User: The target is a DRTGG domain-containing protein from a Lentisphaerota bacterium.

Target sequence: MKIADFIEPLNCKVIHQGRNFEEIEIRHVVASDLMSDVLVVDKDQLMLVTSLPSDQVIRTADIVGIHVILVVNHKTLPESMISLAKEMDITLIQSPLPKFETCVKLGRLMNLS

Starting minibinder: SGRAKQTILDIFRALVRWAEENGLSAEEATRKRSALYDYVVVLGPLPNDFPDPEYLPILPELLERAARDKREEDPGFADFLEGRVAEVRAQ

Computed backbone of the complex, before any changes:
Amino acid sequence: MKIADFIEPLNCKVIHQGRNFEEIEIRHVVASDLMSDVLVVDKDQLMLVTSLPSDQVIRTADIVGIHVILVVNHKTLPESMISLAKEMDITLIQSPLPKFETCVKLGRLMNLS
Amino acid sequence: SGRAKQTILDIFRALVRWAEENGLSAEEATRKRSALYDYVVVLGPLPNDFPDPEYLPILPELLERAARDKREEDPGFADFLEGRVAEVRAQ
Repeated sequence: MKIADFIEPLNCKVIHQGRNFEEIEIRHVVASDLMSDVLVVDKDQLMLVTSLPSDQVIRTADIVGIHVILVVNHKTLPESMISLAKEMDITLIQSPLPKFETCVKLGRLMNLS
Repeated sequence: SGRAKQTILDIFRALVRWAEENGLSAEEATRKRSALYDYVVVLGPLPNDFPDPEYLPILPELLERAARDKREEDPGFADFLEGRVAEVRAQ
């Protein structure tokens, strides 16, 4: 799945576009608000889905090697989070949808041919 | 650096294995991972003290602090953390 494939279906706003935005292929998704669980996920081409609007999300993503973060549930993103995403070259995307609905829609997009 | 991030990941993966080997419940294992995460990622360098996300220069100190704070309530976990200090310093 490309990032562009879910922008419209999930009513997304791209807050920061990383260098590899158009080239990123997403094959796995972790959905969690507990960053210590995210930190131990050992999969390539991983997107993080979270409702946690915090700098620690960016720091965790950088350590794990996640380059795409989708923050759901209408969360307002702090300027410090946005600035850190820019510094770490991480694509940061916002959606108004709840986490469960987001995961269902992403699951359909990733399994449909 | 990529080595610093990999060192952090290796320690957390070692903690997952250690928790399994010691028969910890999922809840206990989660609490220990969350505690370590707090020391290394949340309570680690203050923003103005360490603007670079690389942790390797200070990681032994963060692990030692975690081990000291957990020593009385959780001596097995404190021993695990002290073992990681020795490993990081040996690199």

All structures and binding effects discussed here are computed predictions rather than measurements.

The first step is D10R/A78V, at binder positions with no steady target contact. What happens?

Reply: The pair is predicted to be harmless but no real gain, so the starting design remains the current lead. Neither new side chain engages the target, which probably explains the indifference.

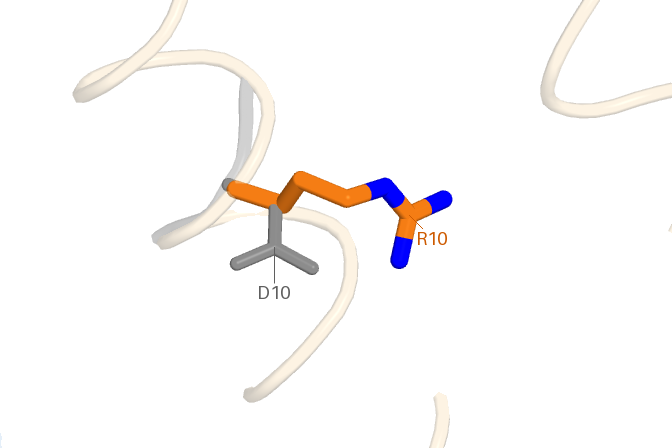
Close-up of D10R, with the old side chain gray and the new one orange; target residues, otherwise blue, are too distant to appear. The close-ups each come from a single predicted structure, whose polar contacts are dashed; the text follows the consensus of the predictions, so the two can differ.

User: What about D38Q/L46F? Binder D38 in helix 2 and L46 in a loop both lack a steady partner on the target.

Reply: Predicted affinity is much lower, and both substitutions are dropped. Q38 and F46 also make no lasting contact, so the contacts leave this loss unexplained.

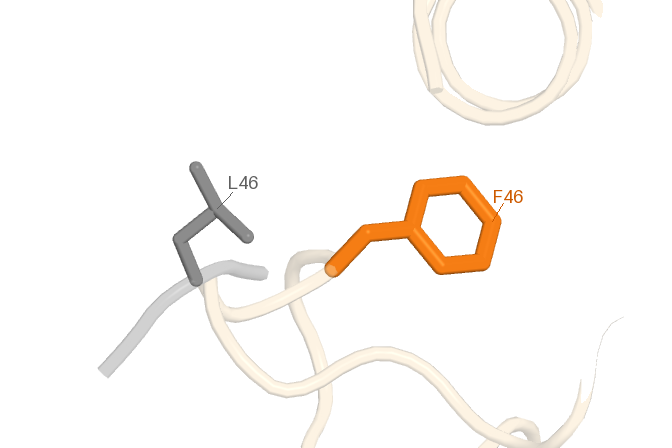
L46F, with the old binder overlaid on the new pose and no target residue near enough to draw.

User: P53L/Y55H changes helix 3, where P53 has no steady contact and Y55 rests against target I63. How does it fare?

Reply: It is predicted to bind worse and is set aside. Neither new residue holds on to the target. Losing the tyrosine's cover over target I63 may be the cost, though P53L could contribute.

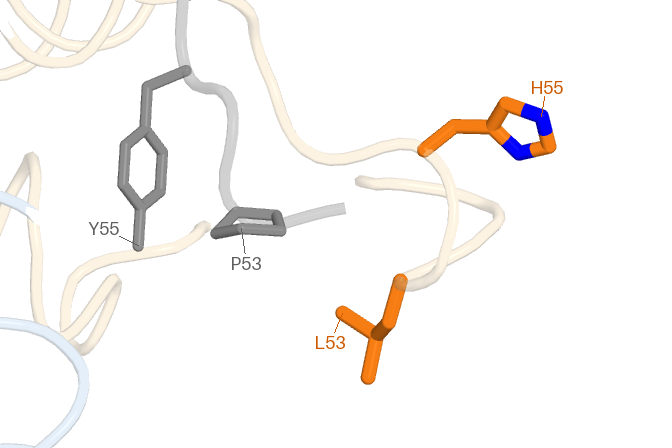
Y55H and P53L, with the old binder overlaid on the new pose and no target residue in range.

User: And I8F/R33M? Binder I8 in helix 1 touches target I63, and R33 in helix 2 forms a salt bridge with target D37.

Reply: This is predicted to be very harmful, so the current lead stays. No reliable binding pose emerges. Methionine cannot replace the charge pair, and phenylalanine may be too bulky beside target I63.

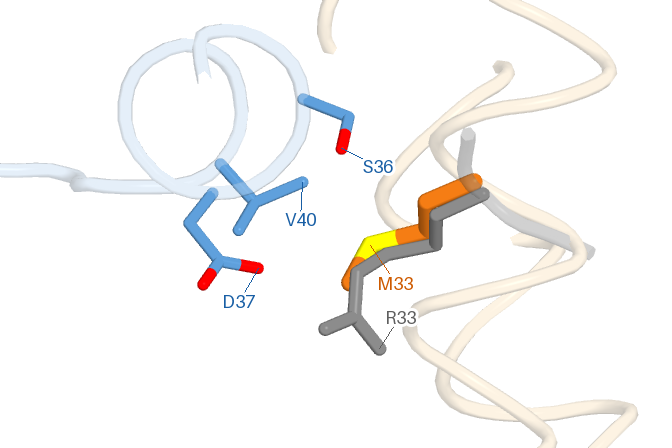
R33M placed on the earlier pose, with target S36, D37 and V40.

User: Next is Y37K/V42K in helix 2. Y37 lies against target M35 and S36 and hydrogen-bonds to target Q56 and T60, while V42 only grazes that Q56.

Reply: The variant is predicted to bind much worse and is discarded. Its placement on the target is uncertain. Lysine lacks the ring and hydroxyl that let tyrosine combine packing with hydrogen bonding, a plausible cause, although V42K is not tested separately.

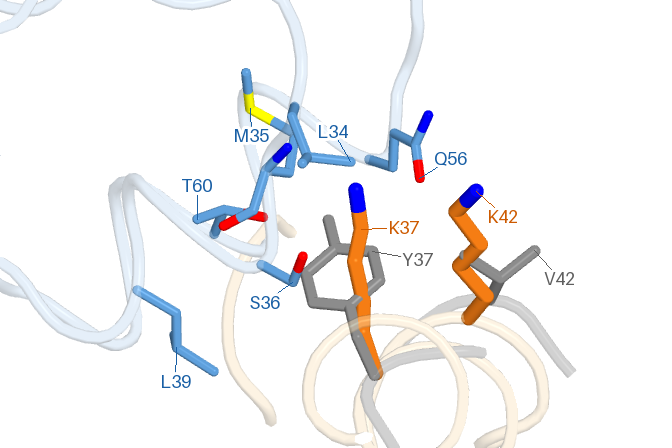
Y37K/V42K placed on the earlier pose, with target L34, M35, S36, L39, Q56 and T60.

User: What does F12Y/V41D do? F12 in helix 1 sits on target L39 and V40; binder V41 brushes target R59, T60 and I63.

Reply: Predicted affinity is far lower, leaving the current lead in place. The complex has no dependable pose. Both substitutions bring polar groups toward hydrophobic side chains, where shedding water is probably costly.

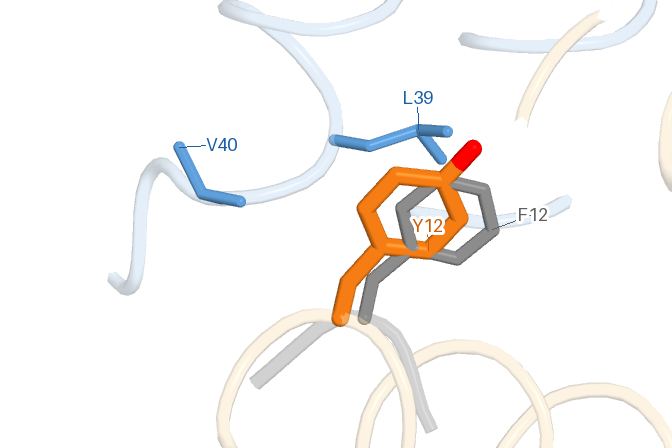
F12Y beside target L39 and V40.

User: Consider L9D/V16I in helix 1. L9 nestles among target L39, I63 and V64, and V16 meets target V40.

Reply: The pair is predicted to be strongly harmful and is not kept. The binder cannot be placed with confidence. A carboxylate in that hydrophobic patch seems the likelier problem, but the larger I16 may also matter.

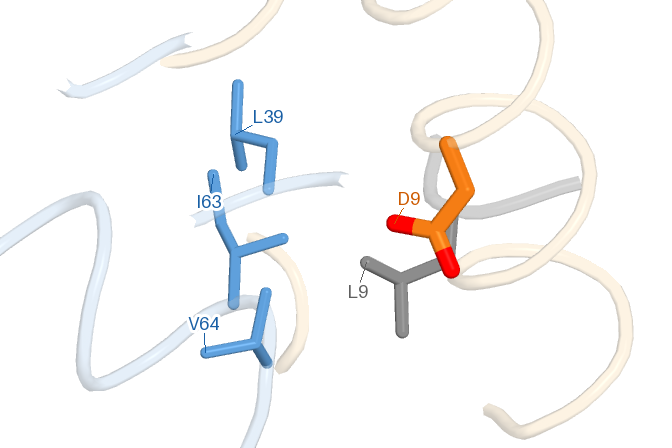
L9D among target L39, I63 and V64.

User: How about L43R/P53A? Neither L43 in helix 2 nor P53 in helix 3 steadily touches the target.

Reply: Predicted affinity is higher, and this becomes the current lead. R43 and A53 make no steady contact either, but binder R33 now leans on target V40, and binder L46 on target R59. Binder D49 also approaches the like-charged target E87. The benefit may be indirect, perhaps through a shift in the loop between the substitutions.

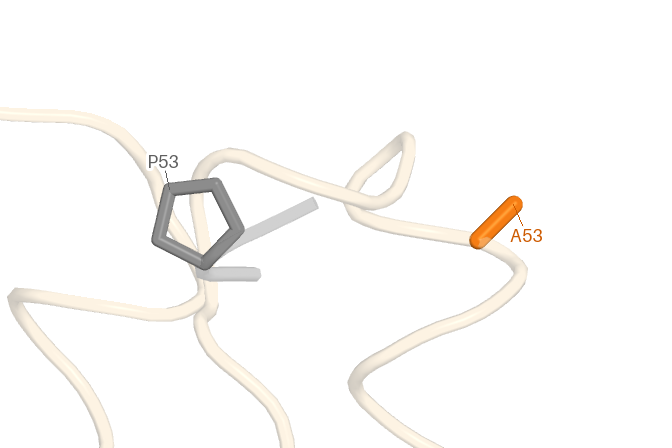
P53A, with the old binder overlaid on the new pose and no target residue close enough to show.

User: On that background comes I8T/R33E. I8 touches target I63, while R33 contacts target S36 and V40 and pairs with target D37.

Reply: It is predicted to bind far worse, so neither substitution stays. No trustworthy pose results. Glutamate would likely repel target D37, and threonine offers target I63 less hydrophobic surface.

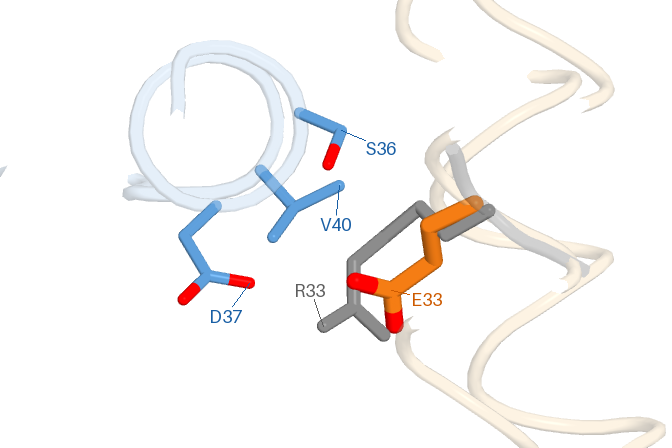
R33E placed on the earlier pose, with target S36, D37 and V40.

User: What follows from K5P/Y37W? K5 in helix 1 forms a salt bridge with target D62 and touches target I63. Y37 still contacts target M35, S36, Q56 and T60.

Reply: Predicted affinity is much lower, and the current lead stands. The binding arrangement is unresolved. Proline removes the charge and may disturb the helix, while tryptophan is larger than tyrosine and lacks its hydroxyl.

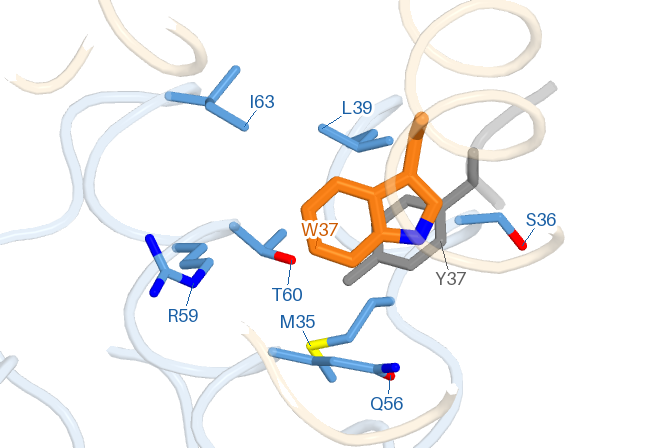
Y37W with target M35, S36, L39, Q56, R59, T60 and I63.

User: And V41Y/L46K? Binder V41 touches target I63 and hydrogen-bonds through its backbone to target R59, on which binder L46 rests.

Reply: This step is predicted to be very harmful and is dropped. Y41 contacts both target residues, K46 stays against target R59, and binder D49 gains a salt bridge to that arginine. These contacts do not readily explain the loss, though lysine beside arginine may be unfavorable.

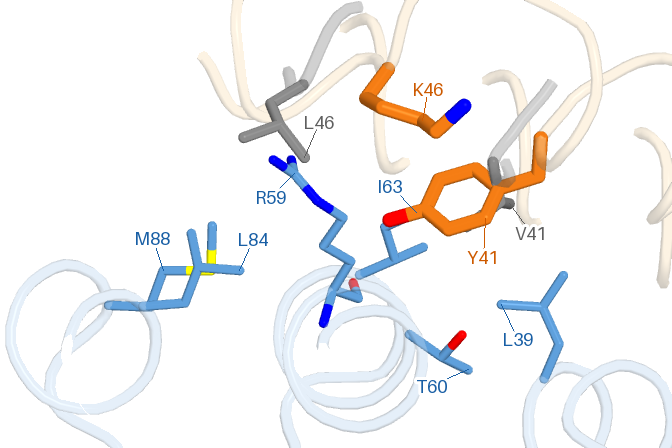
V41Y/L46K with target L39, R59, T60, I63, L84 and M88.

User: Now take F12Y/P47A. F12 covers target L39 and V40, and the binder's loop residue P47 meets target I63.

Reply: The design is predicted to bind much worse and is not retained. Y12 keeps both partners, but A47 loses its contact, and binder L9 and R13 stop packing against target L39 and D42, respectively. Both steps containing F12Y fare badly, which casts suspicion on the hydroxyl without isolating it.

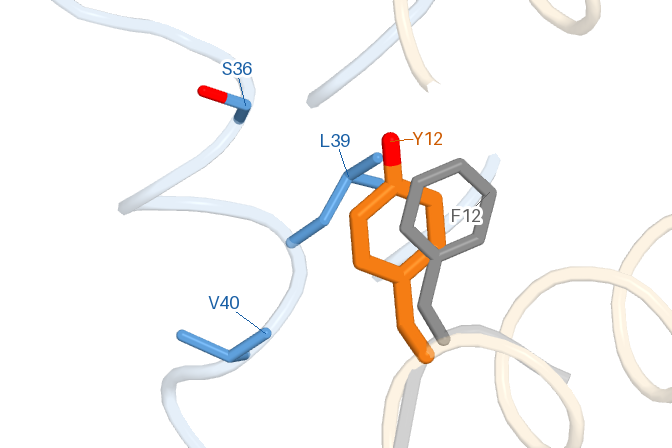
F12Y with target S36, L39 and V40.

User: What about Y37N/N48W? Y37 spans target M35, S36, Q56 and T60, and N48 in the loop touches target M88.

Reply: Predicted affinity is far lower, so the current lead is unchanged. W48 reaches target R59, L84 and M88, while N37 touches target S36 and L39 without the tyrosine's hydrogen bonds. The broader loop contact may fail to offset that loss.

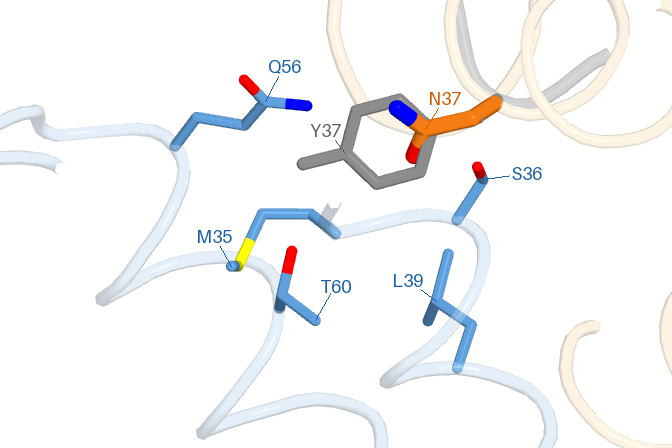
Y37N with target M35, S36, L39, Q56 and T60.

User: V42L/R43Q alters helix 2, where V42 lies against target Q56 and R43 has no steady partner. What is the result?

Reply: It is predicted to be essentially neutral and is not carried forward. L42 keeps the same contact and Q43 gains none, suggesting some latitude at these positions.

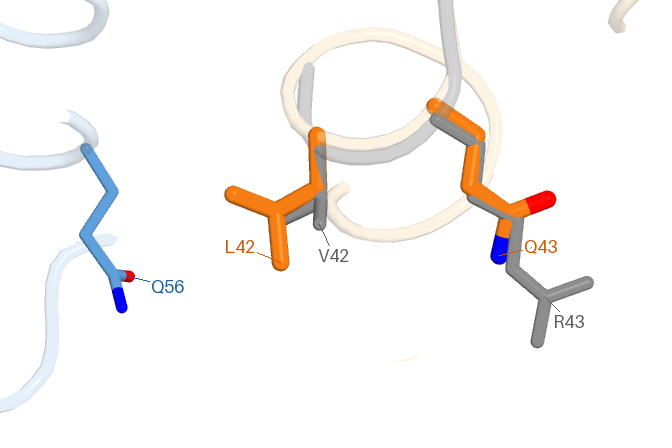
V42L/R43Q beside target Q56.

User: How does K5Q/L46V do? K5 engages target D62 and I63, and L46 rests on target R59.

Reply: The pair is predicted to be highly harmful and is discarded. The binder adopts a different pose, with Q5 hydrogen-bonding to target Q56 and V46 lacking steady contact. The lost salt bridge and leucine contact may have helped set the orientation.

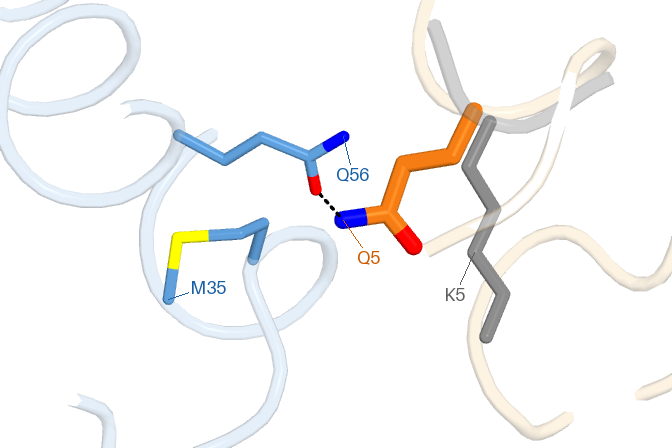
K5Q with target M35 and Q56, the old binder overlaid on the new pose.

User: What about L9I/P47V? L9 touches target L39, I63 and V64, and P47 also meets that I63.

Reply: This is predicted to be helpful and becomes the current lead. I9 keeps target I63 and V64 but leaves target L39, while V47 stays on target I63. The branched side chains may fit this patch better, or replacing proline may relax the loop; neither substitution can be credited alone.

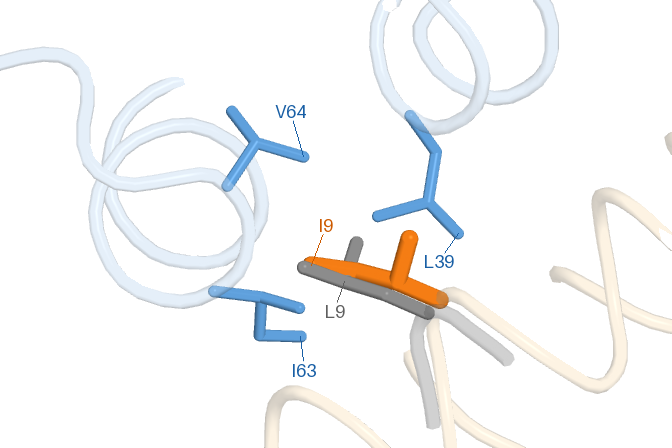
L9I with target L39, I63 and V64.

User: Which design is best overall, and what does this target want from a binder?

Reply: The best carries L9I/L43R/P47V/P53A and is predicted to bind far better than the start, with a confidently modelled interface.

Final sequence: SGRAKQTIIDIFRALVRWAEENGLSAEEATRKRSALYDYVVVRGPLVNDFPDAEYLPILPELLERAARDKREEDPGFADFLEGRVAEVRAQ

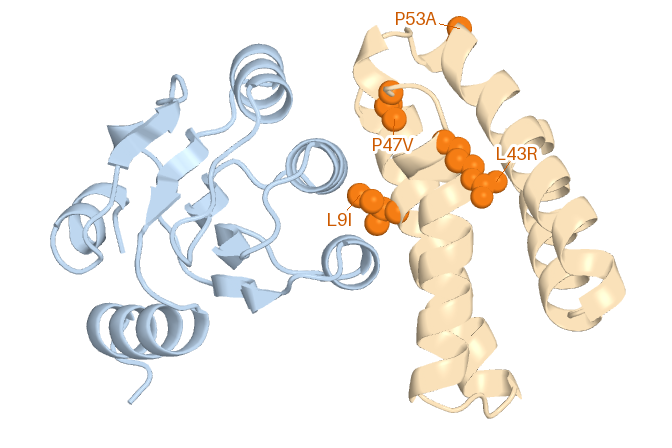
The final complex, with the target pale blue, the binder pale orange and side chains differing from the start as orange spheres.

The predictions favor a hydrophobic center: binder I8, I9 and V47 around target I63, with I9 also reaching target V64, and binder F12 and V16 on target L39 and V40. Around it they favor positive side chains, with binder K5, R13 and R33 pairing with target D62, D42 and D37, respectively. Binder position 37 appears to need tyrosine, which packs against target M35 and S36 and hydrogen-bonds to target T60 and the Q56 backbone. Leucine is preferred at binder position 46, beside target R59.

Because the substitutions come in pairs, single-position lessons remain inferences. Still, the predictions argue against polar groups in the hydrophobic center, removing or reversing the charges at binder positions 5 and 33, and replacing binder Y37 or L46, even when new contacts appear elsewhere.